Client: The target is a Toprim domain-containing protein from Alphaproteobacteria.

Target sequence: MADADRGPEGELRHRFIGLFDNDRAGRRALARACEFDRRLVPYQDVFLLQPVMPVALVQGVARLRADGIALNKGLEALDWEIEDLLSQRLLANFEQRFPDCVLDTHNVRGKYHREFTRQGKVELRKYALAHATVADVDDILRLVKALRSYFGLLHSDISI

Starting minibinder: QMTLEELIKKYKEELKKKKVPPDAPEFYFKGSSVASEFLAPVLAPNVRVRVYDEDGNLVLALGQ

Computed backbone of the complex, before any changes:
Amino acid sequence: MADADRGPEGELRHRFIGLFDNDRAGRRALARACEFDRRLVPYQDVFLLQPVMPVALVQGVARLRADGIALNKGLEALDWEIEDLLSQRLLANFEQRFPDCVLDTHNVRGKYHREFTRQGKVELRKYALAHATVADVDDILRLVKALRSYFGLLHSDISI
Amino acid sequence: QMTLEELIKKYKEELKKKKVPPDAPEFYFKGSSVASEFLAPVLAPNVRVRVYDEDGNLVLALGQ
């Protein structure tokens, strides 16, 4: 359950984002968080990862929701977890080298979702730390840009 | 060419030099613990970060 500092009337004292993997467990966790704390607003305070994340500055809940829906049309059934933000090059190379770490693969319109074993996630972490370049984490950097924009942070030049 | 590990080290060193403001925005992530390797160092020091694994255990806390 997400905890945040609260004002005298129970309002959140600062901007807050909860981000969840978009799989069964993550969707349930988001729903339970909103049931427990009714002040949490979907697409304002709590989000699911999506295959295509908005990159533009978002000024409000309706715009962020509309952009997310439009960008992900046709992808709604595809689970999406943080590992899926690594490049297809890196993930395909990892899968080829360690096929037993991948339980299943789903491809919808060129977006690949891989289900890893728990140990496979450990091995992928080690593999990525050793072999990934900045190009392999571009989608993670796009997510960071979106988060910084939402928090009102200026995009910093992440020079590599 | 900079590797992901080198990038993470770079941001961790910058974090040691900076203090997260008490009114900084807060970011929670719940999912695979891989997020602590990729998101937390890049978002800190400007954001308080809490990462939970799939079982709900807190695996990373940065800032207050």
């Amino acid at each position: 359950m997400a905890d945040a500092d609260r004002g005298p009337e129970g309002e959140l004292r600062h901007r807050f984002i909860g981000l969840f993997d978009n799989d069964r467990a993550g969707r349930r966790a988001l729903a339970r968080a909103c049931e427990f704390d009714r002040r949490l607003v979907p697409y304002q305070d709590v989000f699911l990862l999506q295959p295509v994340m908005p990159v533009a500055l978002v000024q409000g809940v309706a715009r962020l929701r509309a952009d997310g829906i439009a960008l992900n049309k046709g992808l709604e059934a595809l689970d999406w977890e943080i590992e899926d933000l690594l490049s297809q090059r890196l993930l395909a190379n990892f899968e080829q080298r360690f096929p037993d770490c991948v339980l299943d693969t789903h491809n919808v319109r060129g977006k690949y979702h891989r289900e890893f074993t728990r140990q496979g996630k450990v091995e992928l972490r080690k593999y990525a730390l050793a072999h990934a370049t900045v190009a392999d984490v571009d989608d993670i950097l796009r997510l960071v840009k979106a988060l910084r924009s939402y928090f009102g942070l200026l995009h910093s030049d992440i020079s590599i | 060419q900079m590797t992901l590990e080198e990038l993470i080290k770079k941001y961790k060193e910058e974090l040691k030099k900076k203090k997260v403001p008490p009114d900084a925005p807060e970011f929670y992530f719940k999912g695979s613990s891989v997020a602590s390797e990729f998101l937390a160092p890049v978002l800190a020091p400007n954001v308080r970060v809490r990462v939970y694994d799939e079982d709900g255990n807190l695996v990373l806390a940065l800032g207050q």

Consultant: Nothing here is measured; all structures and effects on binding are computed predictions.

Client: The first mutant is M2I+L4F. Binder M2 grazes target T133 and V134, while L4, in helix 1, rests against target A128, A132 and V137. Is it predicted to bind less well than the starting design, our reference?

Consultant: No, comparable binding is predicted, so the reference stays. Binder I2 remains peripheral. F4 keeps a backbone hydrogen bond to target A132 and trades A128 for L129, suggesting room for a larger hydrophobic group.

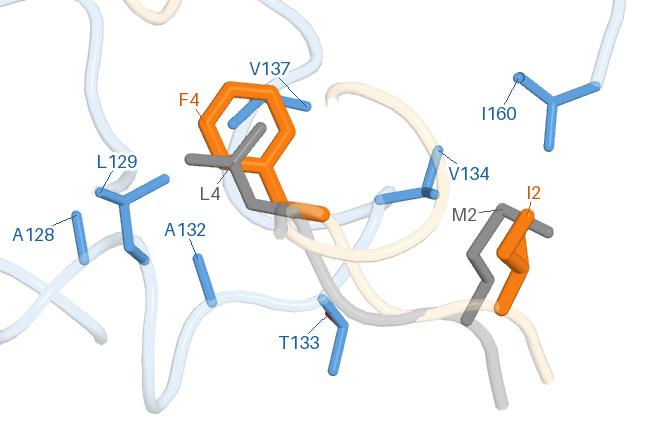
M2I+L4F near target L129, A132 and V134, with old side chains gray, new ones orange and target residues blue. The close-ups each come from a single predicted structure, whose polar contacts are dashed; a bond that most other predictions lack is treated as absent in the text.

Client: Binder loop residue D55 forms a salt bridge with target R118. Does D55A impair binding?

Consultant: Yes, predicted binding is impaired. The mutant has no reliable placement on the target. Alanine cannot pair with arginine, so that charge attraction probably helps.

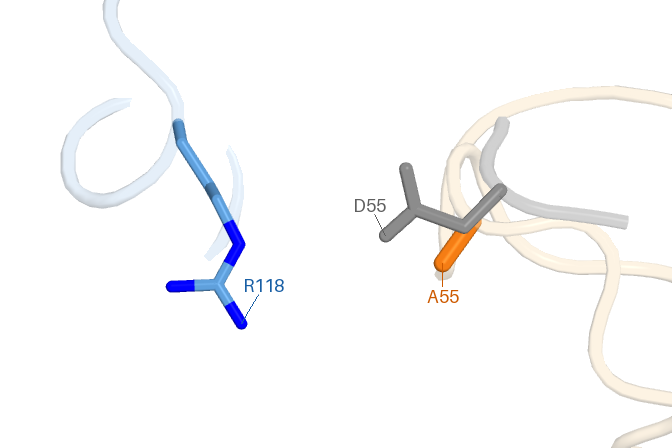
D55A beside target R118.

Client: Binder L7 skims target I158, and P45 has no lasting partner. K30, in strand 1, bonds through its backbone to target L19 and D21 and touches F20 and A29. Is L7M+K30Y+P45K an improvement?

Consultant: Yes, a large predicted improvement, and it becomes the reference. Binder M7 reaches target V134 and I160. Y30 keeps the backbone bonds and lies against target F20, while K45 meets target D157 and bonds through its backbone to R148. Better hydrophobic packing and a favorable charge may contribute, but no replacement can be credited alone.

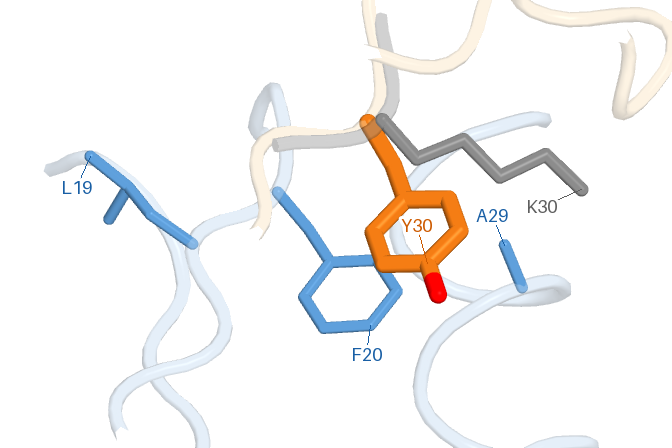
K30Y with target L19, F20 and A29.

Client: Binder loop residue S32 hydrogen-bonds to target D21 and E83 and touches K121. If S32D were the only difference, would binding remain the same?

Consultant: No, it is predicted to increase, and S32D is carried forward. D32 merely brushes target E83, so its contacts don't explain the gain. Farther away, binder L4 and E5 pick up target L129.

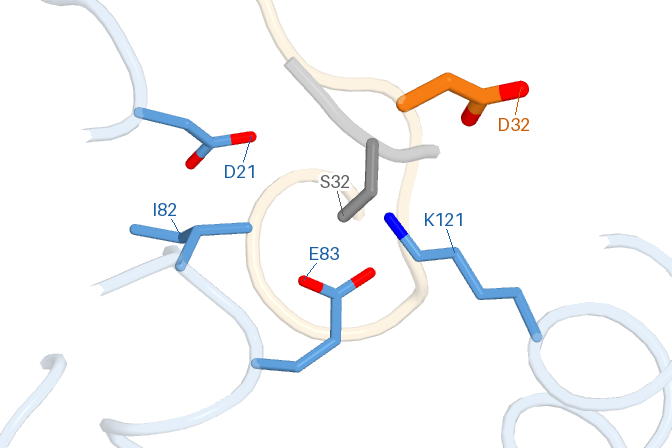
S32D among target D21, E83 and K121.

Client: Binder L39, in helix 2, sits against target I140 and L143. Is L39F expected to bind less well?

Consultant: No, similar binding is expected, and L39 stays. The ring contacts target I82, I140 and V144, apparently exchanging one adequate hydrophobic fit for another.

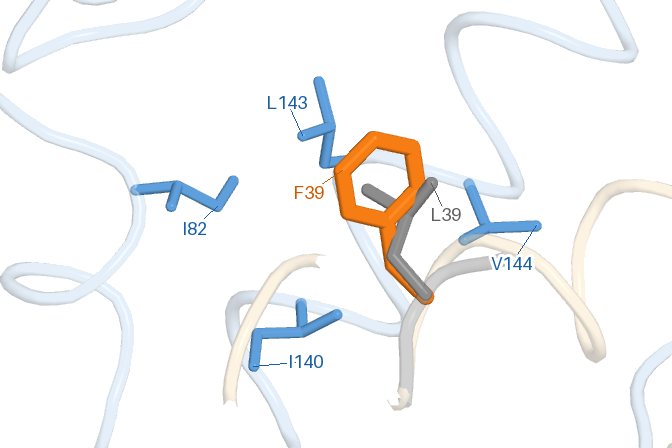
L39F with target I82, I140, L143 and V144.

Client: Binder T3 lightly touches target L129, A130 and A132, and Y30 leans on target F20. Does T3V+Y30W impair binding?

Consultant: Yes, severely, in the prediction. Binder V3 stays marginal, while W30 keeps the strand pairing and adds target A29. The contacts offer no clear cause, and either replacement could be responsible.

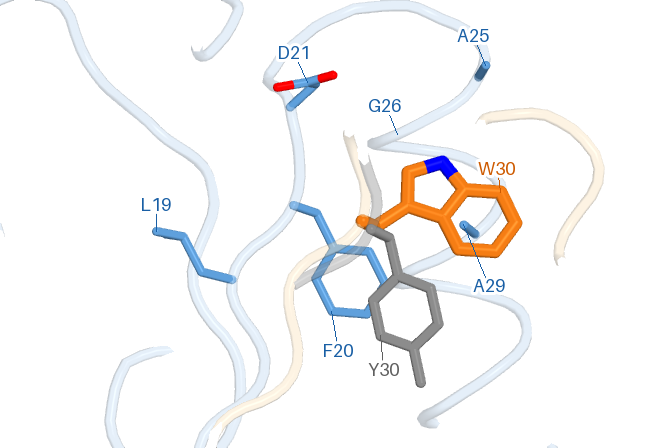
Y30W near target L19, F20, D21 and A29.

Client: Binder F27 nestles among target I17, L19, L147 and F151. In helix 2, S36 grazes target I82, and V42 meets target V144 and R148. Does F27Y+S36R+V42L improve binding?

Consultant: No, a large regression is predicted, with no dependable bound arrangement. Burying a hydroxyl in the greasy pocket around binder position 27 could be costly, though the bulkier helix residues may also interfere.

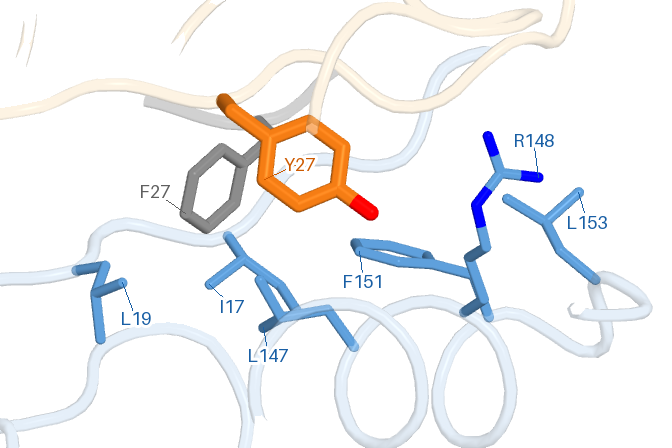
F27Y among target I17, L19, L147 and F151.

Client: Binder Q1 touches target T133, and L4 fits against target A128, L129 and A132. With only Q1L+L4G changed, would binding stay the same?

Consultant: No, modelled binding falls sharply. Binder L1 still touches target T133, but G4 keeps only the backbone bond to target A132. Glycine probably removes a hydrophobic anchor and may loosen the helix.

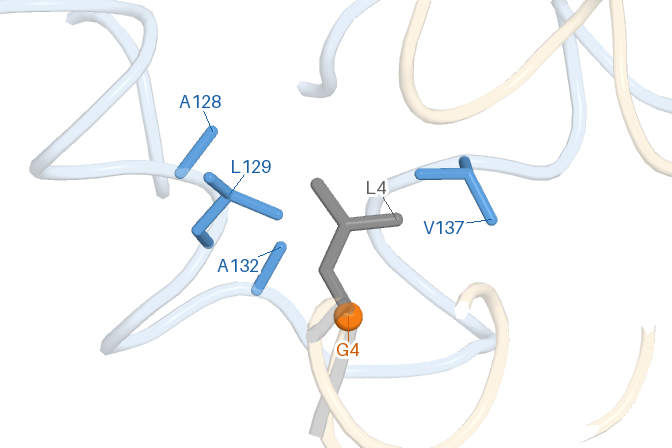
L4G beside target A128, L129 and A132.

Client: Binder strand residue F29 contacts target L19, F20, L49 and I82, and loop residue S33 contacts target E83. Is F29L+S33G predicted to bind less well than the reference?

Consultant: No, better binding is predicted, and this becomes the reference. Binder L29 retains target L19 and I82, G33 makes only glancing contact, and the backbone of V34 gains a hydrogen bond to target E83. The smaller residues may together let the strand and following helix settle more comfortably.

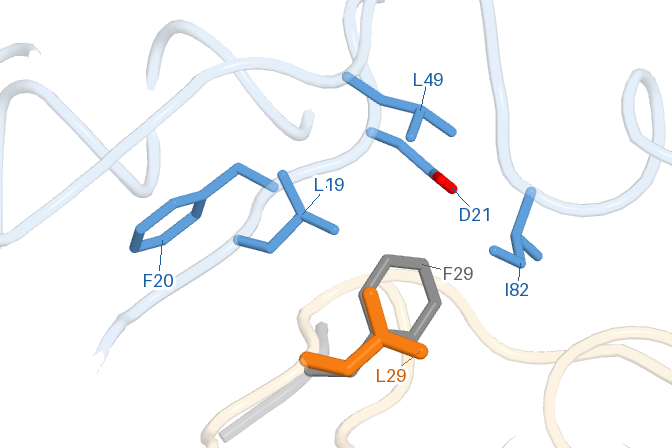
F29L with target L19, F20, L49 and I82.

Client: Binder G31 skims target D21 and I82. V34 touches target R125, A128 and L129 besides bonding to E83, and E37 forms a salt bridge with target R125. Does G31V+V34I+E37F impair binding?

Consultant: Yes, computed binding is greatly impaired. Binder V31 presses against target F20, D21 and I82, while I34 loses its close contacts. F37 touches target R125 and L129 but cannot form the salt bridge. Crowding at the loop and lost charge pairing are both plausible causes.

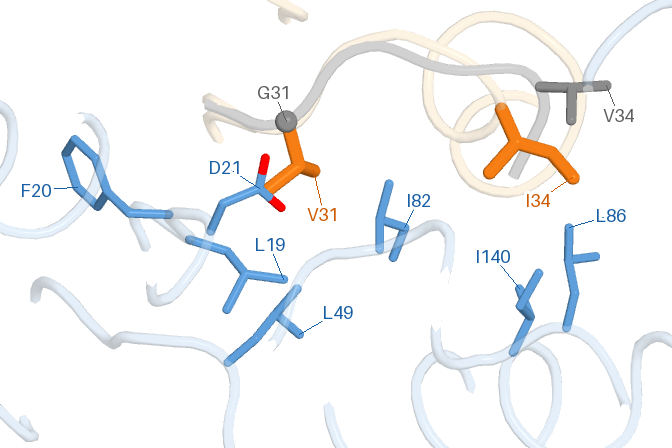
G31V+V34I near target F20, D21, I82 and L86.

Client: Binder T3 and L4 lie by target L129 and A132, only L4 closely, and Y30 rests on target F20. Is T3I+L4K+Y30R an improvement?

Consultant: No, a major predicted regression. Binder K4 has no stable contact, and I3 takes over the backbone bond to target A132. R30 preserves the strand pairing. A charge may suit the leucine's nonpolar site poorly, though this mutant doesn't isolate that effect.

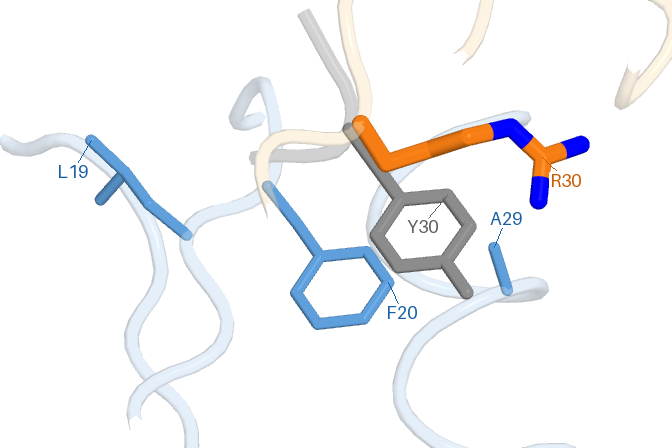
Y30R with target L19, F20 and A29.

Client: Binder Y28 touches target F16 and pairs with the backbone of I17 and L19. D32 lies loosely by target D21, I82 and K121. Would Y28L+D32S leave binding the same?

Consultant: Yes, about the same in the prediction, so the reference stands. Binder L28 keeps tyrosine's contacts, and S32 touches little. The backbone may matter more than the ring at position 28.

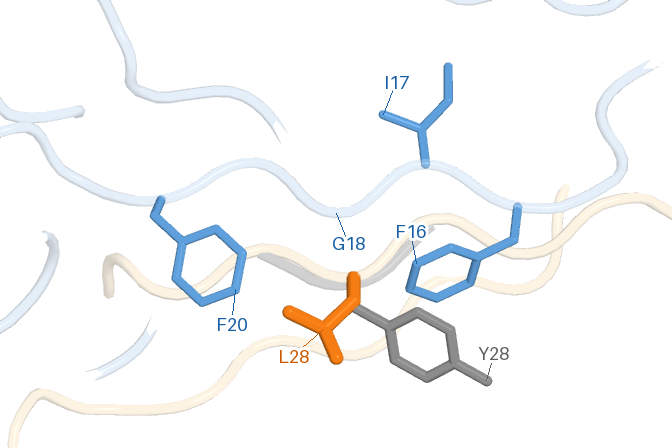
Y28L beside target F16, I17, G18 and F20.

Client: Is L4R+Y28I expected to bind less well, given that binder L4 rests on target A128, L129 and A132, and Y28 on target F16?

Consultant: Yes, it is predicted to bind much less well. The binder shifts, with R4 hydrogen-bonding to the target backbone where leucine sits in the reference. Since I28 keeps its strand contacts, lost hydrophobic packing at position 4 seems the likelier cause.

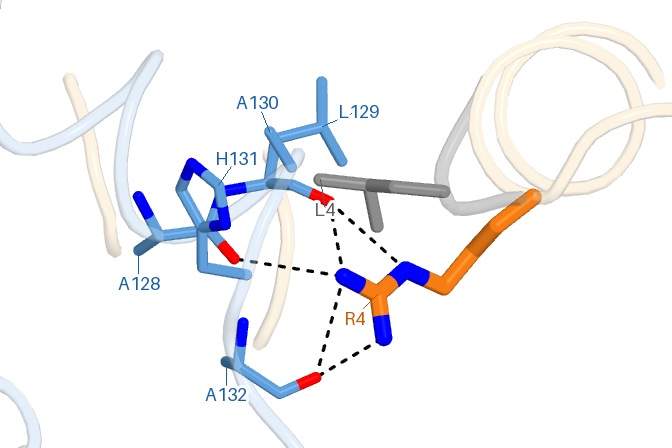
L4R near target A128, L129 and A132, with the old binder laid onto the new pose.

Client: Binder F27 occupies the pocket of target I17, L19, L147 and F151, and E37 pairs with target R125. Does F27H+E37A impair binding?

Consultant: Yes, predicted binding suffers heavily, and no trustworthy pose emerges. Histidine is smaller and more polar than phenylalanine, and alanine removes the charge, so either could contribute.

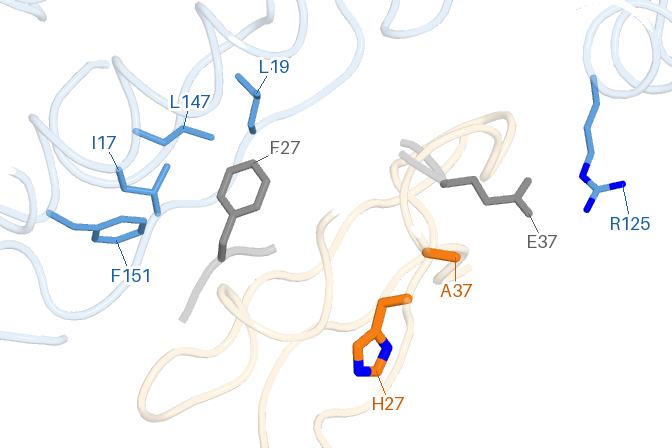
F27H+E37A laid onto the earlier design's pose, with target I17, L19, R125, L147 and F151.

Client: In helix 2, binder V42 contacts target V144 and R148, and L43 contacts target L147. Does V42I+L43F represent an improvement?

Consultant: No, a large computed regression. Binder I42 reaches target L141 and V144, and F43 spreads across target V144, L147, R148 and F151. Yet binder E5, M7 and V34 lose contacts, so the added bulk may disturb the fit elsewhere.

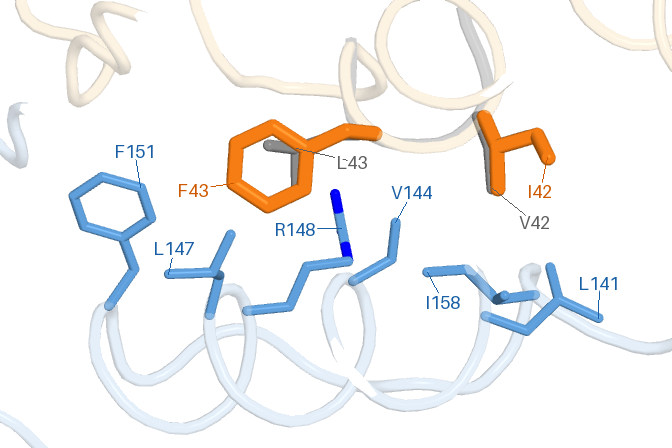
V42I+L43F against target L141, V144, L147 and F151.

Client: Binder D32 only brushes target D21, I82 and K121. If D32S were the sole difference, would binding remain the same?

Consultant: No, it is predicted to decrease. Binder S32 grazes target E83, and L4 loses target L129. This agrees with the earlier gain from aspartate, although local contacts don't explain it. Y28L may offset the loss when the two come together.

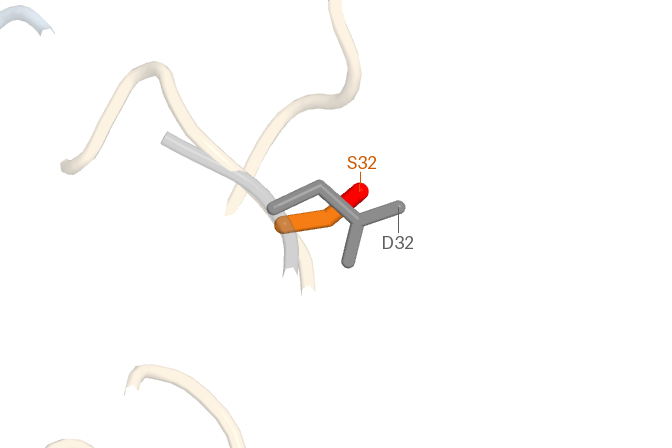
D32S, with no target residue close enough to be drawn.

Client: Which design comes out best overall?

Consultant: The one carrying L7M+F29L+K30Y+S32D+S33G+P45K. It is predicted to bind far better than the start, with a confidently modelled interface.

Final sequence: QMTLEEMIKKYKEELKKKKVPPDAPEFYLYGDGVASEFLAPVLAKNVRVRVYDEDGNLVLALGQ

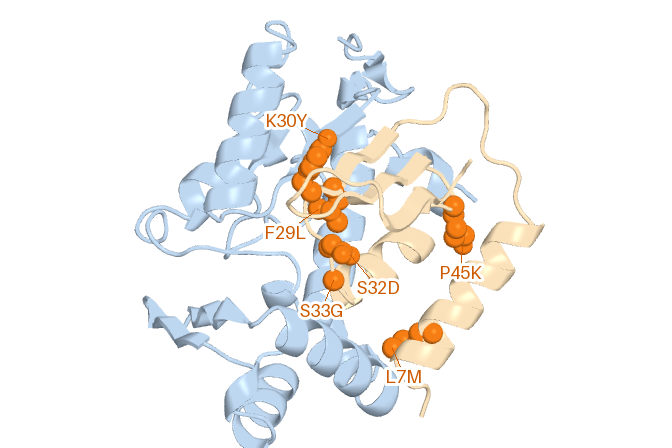
The final complex, with the target pale blue, the binder pale orange and side chains that differ from the start as orange spheres.

Client: What does this target want from a binder?

Consultant: The predictions favor a strand, binder residues 26 to 30, paired with the target backbone from R15 to D21. It places F27 in the pocket of target I17, L19, L147 and F151, L29 against target L19 and I82, and Y30 on target F20. The following loop does best with aspartate at 32, and the best design has glycines on either side.

They also favor a hydrophobic residue at binder position 4, leucine or phenylalanine, near target L129 and A132. Helix 2 presents nonpolar V34, A35, F38, L39, V42 and L43 to a target surface that includes L86, A128, I140, V144 and L147. Acidic binder residues at 37 and 55 appear worth keeping for target R125 and R118.

The predictions disfavor glycine or positive charge at binder position 4, more polar rings at 27, tryptophan or arginine at 30, and extra bulk at 31, 34, 42 and 43. Those warnings come from combined replacements, so individual blame remains uncertain.